# Fitting a nanobody to a VOC domain protein

How can a nanobody cover exposed hydrophobic side chains while accommodating the charged groups among them? That is the problem posed by this site on the VOC domain-containing protein from Actinoplanes sp. TBRC 11911, where strands, loops and a helix bring aromatic, aliphatic and charged residues together.

Target sequence: MQILRTLVRIVVDSLDDSLPLFEDLTDTTGIRFPYREWQIGIAQDFLLVQIPAGTGPAWVIQALCVVDELSETLQTLTDGGAEILRGPTDVPSGRNIIARHSDGMVIEYLLPNADMAKLLQTAG

Starting nanobody sequence: DVQLVESGGGLVQPGGSLRLSCAASGDISDIVAMGWYRQAPGKQRELVATIASDGSTNYADSVKGRFTISRDNAKNTVYLQMNSLRPEDTAVYYCNALRMDEYLSLFNYWGQGTLVTVSS

All structures and binding outcomes here are computed rather than measured. Residues are numbered sequentially along each chain, without an antibody numbering scheme. Every mutation is in the binder, and each trial is compared with the parent sequence, meaning the best design so far.

## Trial 1: Leu104Trp

In CDR3, Leu104 nestles among the target's Tyr35, Trp38, Val49 and Val60, and its backbone hydrogen-bonds to target Arg9. What happens to binding with Leu104Trp?

Prediction: Binding decreases, and the parent sequence stays. The variant cannot be placed reliably on the target, so its contacts are unknown. The indole may be too bulky for a space that accommodates leucine.

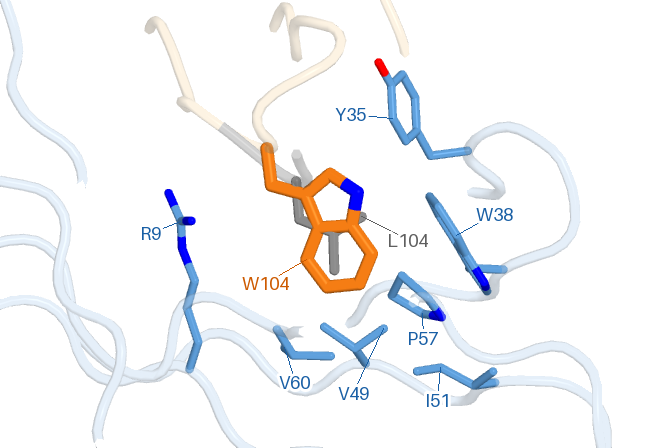
Leu104Trp, with the old side chain gray, the new one orange and target residues in blue, including Arg9, Tyr35, Trp38 and Val49. In every panel, a dashed line is a polar contact in that particular model; a bond that most other predictions lack is treated as absent in the text.

## Trial 2: Leu98Ile

CDR3's Leu98 rests against target Ile31 and Phe33. Does the Leu98Ile variant outperform the parent sequence?

Prediction: No, it performs on par and is not kept. Isoleucine retains the contact with target Phe33 but not Ile31, suggesting some tolerance for hydrophobic shape here.

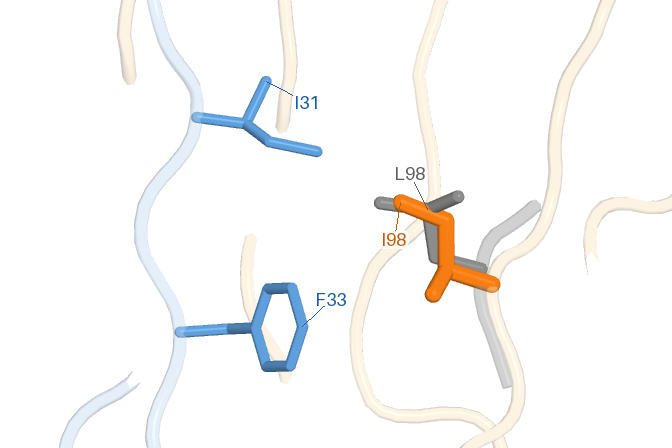
Leu98Ile beside target Ile31 and Phe33.

## Trial 3: Leu106Lys

Leu106, also in CDR3, touches Ile42 on a target strand. In which direction, if any, does Leu106Lys move binding?

Prediction: Sharply downward, so leucine stays. No dependable bound arrangement emerges. A likely reason is the cost of stripping water from a charged amine to set it against a hydrophobic surface.

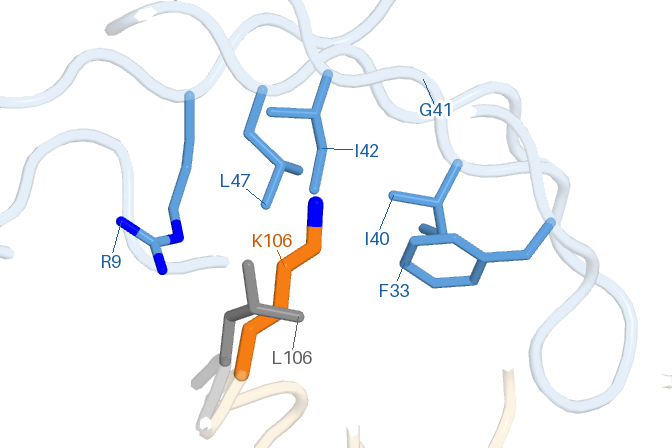
Leu106Lys laid onto the parent sequence's pose, near target Phe33, Ile40, Ile42 and Leu47.

## Trial 4: Ser56Arg/Asn58Thr

In CDR2, Ser56 grazes target Arg32, and Asn58 hydrogen-bonds to the backbone of target Gly30. True or false: Ser56Arg/Asn58Thr would favor binding?

Prediction: True, and both mutations enter the parent sequence. Binder Thr58 meets target Thr29, while binder Arg56 lies against target Arg32 despite their shared positive charge. Added packing may outweigh the repulsion, but neither mutation can be credited alone.

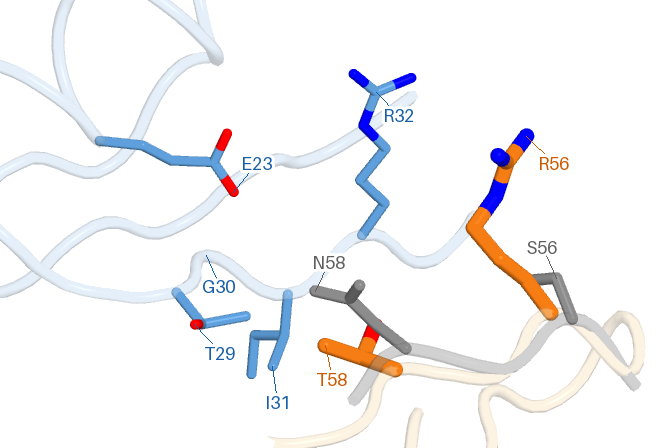
Ser56Arg/Asn58Thr with target Thr29, Gly30, Ile31 and Arg32.

## Trial 5: Leu104Tyr/Leu106Phe

Binder Leu104 sits against target Tyr35, Trp38 and Val49, and binder Leu106 against target Ile42. Suppose both become aromatic, as Leu104Tyr/Leu106Phe. What happens to binding?

Prediction: Binding decreases, and both leucines stay. The tyrosine keeps the backbone bond to target Arg9 but trades target Val49 for Arg36, while the phenylalanine adds target Leu47. Binder Glu102 loses its backbone hydrogen bond to target Tyr35, so one or both rings may displace the loop.

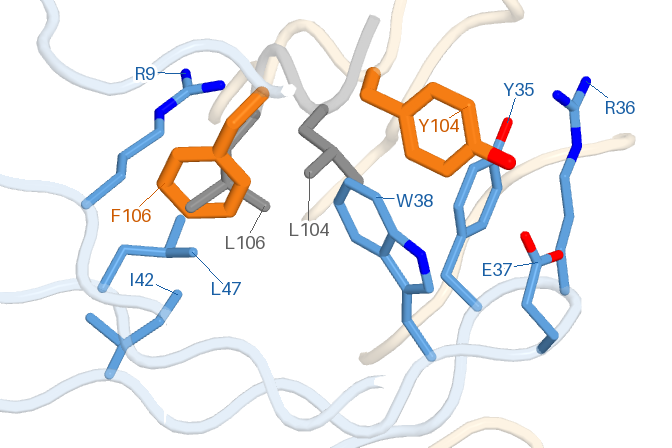
Leu104Tyr/Leu106Phe among target Tyr35, Arg36, Trp38, Ile42 and Leu47.

## Trial 6: Leu98Ile/Asp101Glu

Binder Leu98 now only brushes target Ile31 and Phe33, while CDR3's Asp101 makes a backbone hydrogen bond to target Tyr35. Does Leu98Ile/Asp101Glu outperform the parent sequence?

Prediction: No, binding is about the same, and neither mutation is kept. The isoleucine contacts target Phe33, and the glutamate adds a salt bridge to target Arg86. Losses elsewhere may offset these gains, including binder Met100's contact with target Ile40 and binder Glu102's backbone bond to target Tyr35.

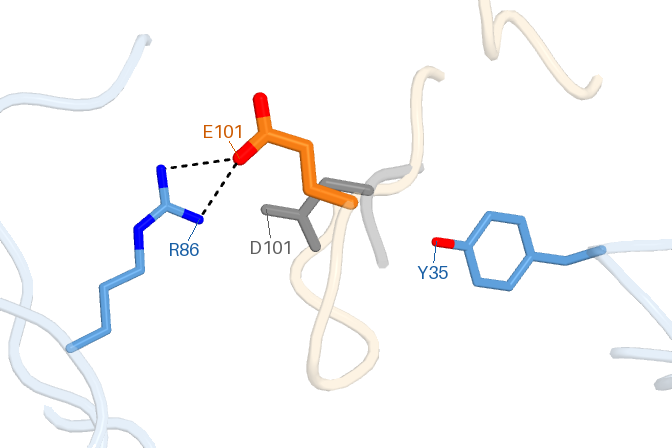
Asp101Glu with target Tyr35 and Arg86.

## Trial 7: Asp101Gly/Tyr103Leu

Binder Asp101 bonds through its backbone to target Tyr35, and nearby CDR3 residue Tyr103 leans on the target's Trp59, Arg86 and Ile98. Which way, if any, does Asp101Gly/Tyr103Leu shift binding?

Prediction: Steeply downward, and the pair is discarded. The modelled complex is too uncertain to interpret. Glycine may loosen the loop while leucine alters its packing, but their effects cannot be separated.

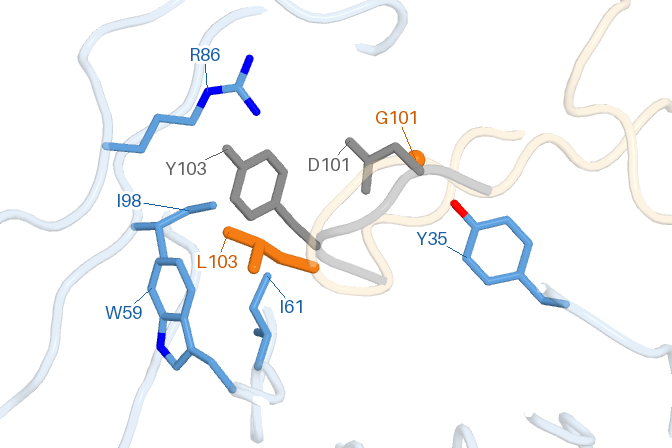
Asp101Gly/Tyr103Leu with target Tyr35, Trp59, Ile61, Arg86 and Ile98.

## Trial 8: Asp101Phe

Binder Asp101 engages the target through its backbone bond to target Tyr35. True or false: changing its side chain with Asp101Phe would favor binding?

Prediction: False; it would disfavor binding, so aspartate stays. The backbone bond survives, while binder Tyr103 shifts from target Arg86 to Ile61. The new ring finds no packing partner, so an acidic side chain may better suit a position open to water.

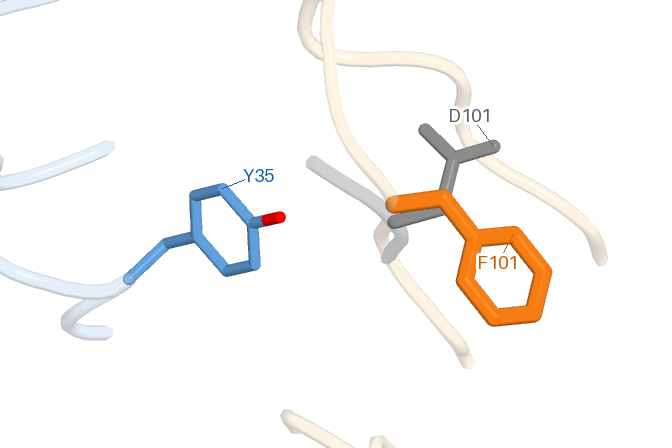
Asp101Phe beside target Tyr35.

## Trial 9: Asn108Gly

Near the end of CDR3, Asn108 contacts Leu119 on a target helix. What happens to binding when Asn108Gly removes that side chain?

Prediction: Binding increases, and glycine joins the parent sequence. It only skims target Asp115 and Leu119, but other binder residues gain: Tyr37 reaches target Thr122, Leu98 meets target Leu119, and Trp110 hydrogen-bonds to the backbone of target Asp115. Although some packing against target Val91 and Pro92 is lost, the vacated space may let the helix settle closer.

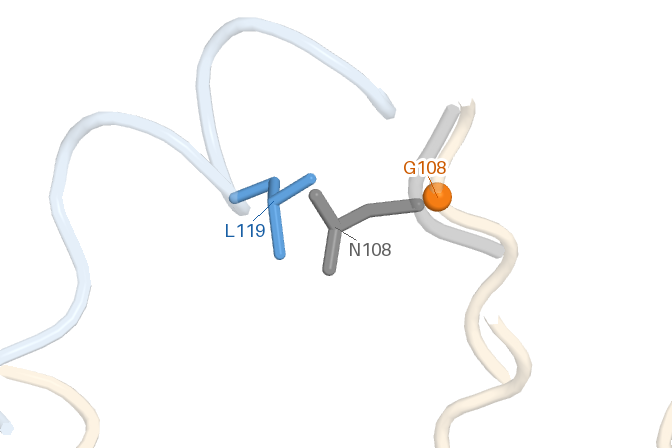
Asn108Gly beside target Leu119.

## Trial 10: Gly108Arg

Binder Gly108 makes only glancing contact with target Asp115 and Leu119. Does Gly108Arg outperform the parent sequence?

Prediction: No, it underperforms and is dropped. Arginine touches target Leu119, but binder Tyr37 and Leu98 lose their contacts with target Thr122 and Leu119, respectively. Binder Leu104 also loses its backbone bond to target Arg9. The long side chain plausibly props the surfaces apart.

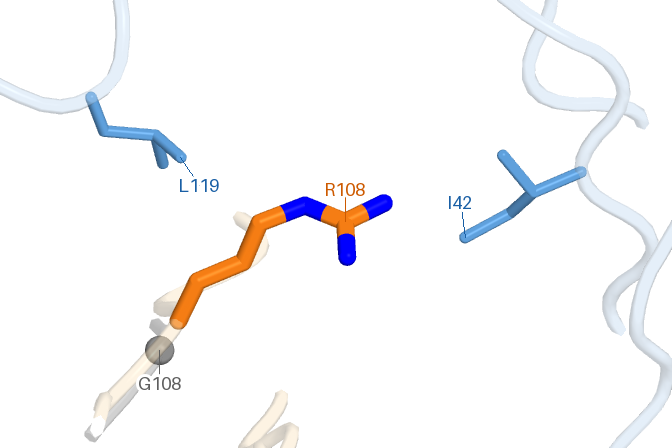
Gly108Arg with target Ile42 and Leu119.

## Trial 11: Asp54Gln/Gly108Glu

CDR2's Asp54 rests on target Pro34, while binder Gly108 lightly touches the target helix. In which direction, if any, does Asp54Gln/Gly108Glu move binding?

Prediction: Far downward, leaving the parent sequence unchanged. The glutamine still contacts target Pro34, and the glutamate meets target Met116. Binder Tyr37 and Leu98 again lose their hold around the helix, which points to crowding at position 108, though the charge changes at either site could contribute.

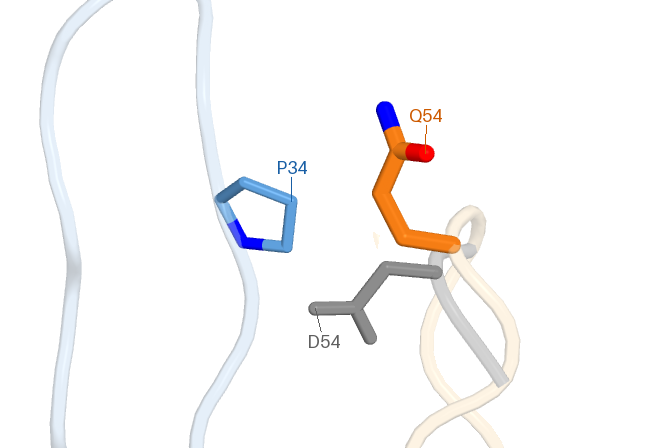
Asp54Gln beside target Pro34.

## Trial 12: Arg56Leu

Binder Arg56 lies against target Arg32, bringing positive charges close together. True or false: Arg56Leu would favor binding?

Prediction: False; binding would be essentially unaffected, so arginine stays. Leucine also rests against target Arg32. Removing the like charge brings no clear benefit, suggesting that charge matters little at this position.

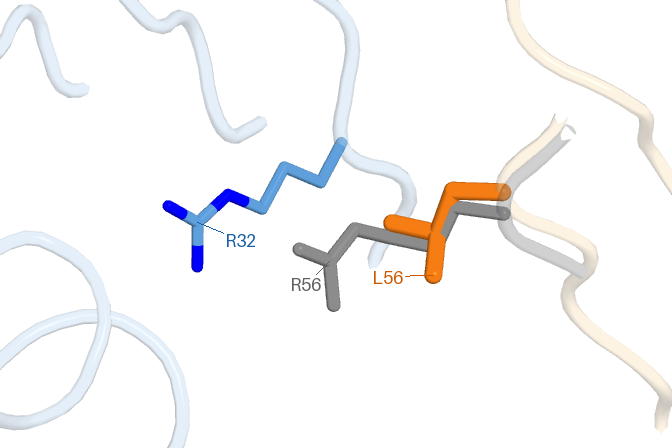
Arg56Leu beside target Arg32.

## Trial 13: Tyr103Asp/Gly108Ala

Binder Tyr103 now leans on target Trp59, and binder Gly108 skims target Asp115 and Leu119. What happens to binding with Tyr103Asp/Gly108Ala?

Prediction: Binding increases, and both mutations are carried forward. The aspartate touches target Ile61, and the alanine meets target Leu119. Binder Leu104 now reaches target Trp59, while framework Gln44 hydrogen-bonds to the backbone of target Gln121. A methyl group may fit beside the helix without crowding it, and losing the ring may let CDR3 resettle, but neither effect is isolated.

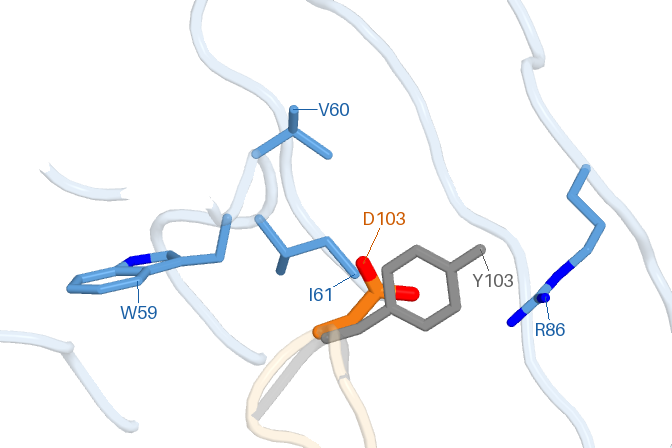
Tyr103Asp with target Trp59, Val60, Ile61 and Arg86.

## Trial 14: Ser105Tyr/Ala108Leu

CDR3's Ser105 hydrogen-bonds to the target's Glu108, and the binder's Ala108 contacts target Leu119. Which way, if any, does Ser105Tyr/Ala108Leu shift binding?

Prediction: Strongly downward, and neither mutation is kept. The tyrosine touches target Leu64 and Ser93 and hydrogen-bonds to target Asn96 and Glu108, while the leucine still meets target Leu119. However, framework Tyr37 and Gln44 lose their links to target Thr122 and Gln121. Bulk at either position may gain local contacts at the expense of the wider fit.

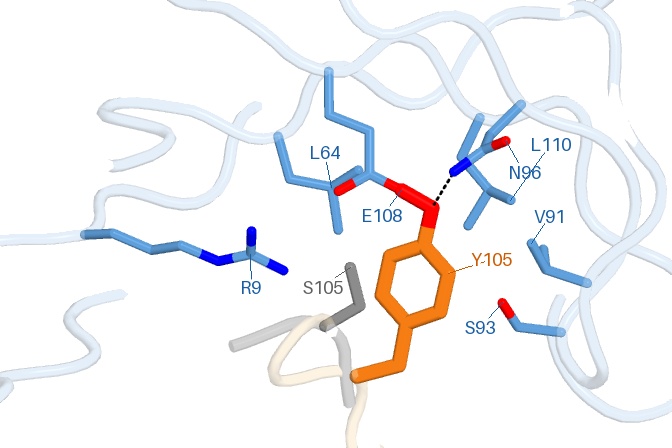
Ser105Tyr among target Leu64, Ser93, Asn96 and Glu108.

## Trial 15: Asp103Leu/Leu106Phe

Binder Asp103 touches target Ile61, and binder Leu106 touches target Ile42. Does the more hydrophobic Asp103Leu/Leu106Phe move binding up, down or not at all?

Prediction: Down, so the parent sequence stands. The new leucine only grazes the target's Arg9, Ile61, Arg86 and Ile98, while the phenylalanine reaches target Ile42, Leu47, Met116 and Leu119. These contacts do not clearly explain the decline, and neither mutation is tested alone.

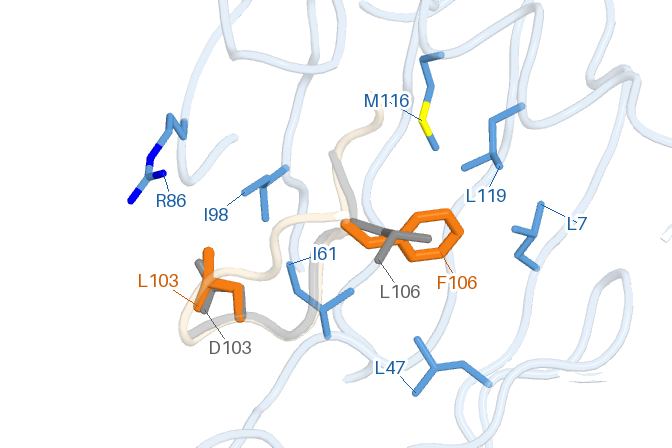
Asp103Leu/Leu106Phe with target Leu47, Ile61, Arg86, Met116 and Leu119.

## What this target wants from a binder

The best design carries Ser56Arg/Asn58Thr/Tyr103Asp/Asn108Ala. It is predicted to bind far better than the starting nanobody, and its interface is modelled with confidence.

Final sequence: DVQLVESGGGLVQPGGSLRLSCAASGDISDIVAMGWYRQAPGKQRELVATIASDGRTTYADSVKGRFTISRDNAKNTVYLQMNSLRPEDTAVYYCNALRMDEDLSLFAYWGQGTLVTVSS

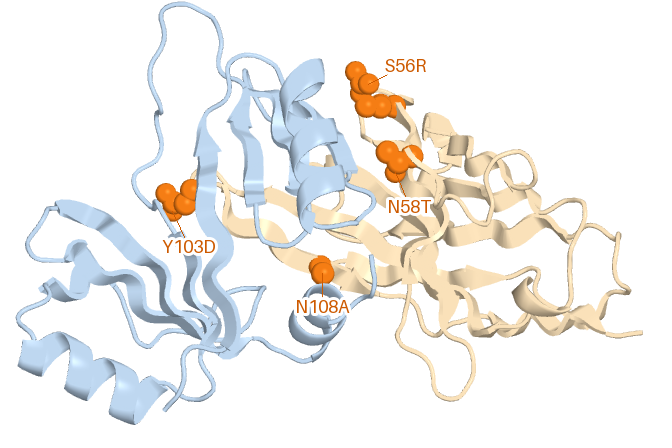
The final complex, with the target pale blue, the binder pale orange and side chains that differ from the start as orange spheres.

In the models, CDR3 carries the heart of the interface. The backbone of binder residues 100 to 102 hydrogen-bonds to target Tyr35, and binder Met100 covers target Phe33, Tyr35 and Ile40. The predictions favor leucines at binder positions 104 and 106 against the hydrophobic strands. They also favor an acidic residue at 101 and, on evidence from paired mutations only, aspartate at 103 and a small hydrogen-bonding serine at 105.

Beside the target helix, the predictions favor glycine or alanine at binder position 108, apparently leaving room for framework residues such as Tyr37 and Trp110 to engage. Other binder positions are more forgiving: 98 accepts leucine or isoleucine, and 56 accepts arginine or leucine alongside Thr58.

The predictions argue against large rings at binder positions 101 and 104, lysine at 106 and long side chains at 108. They favor side chains that let the whole interface fit together over larger ones that merely add contacts of their own.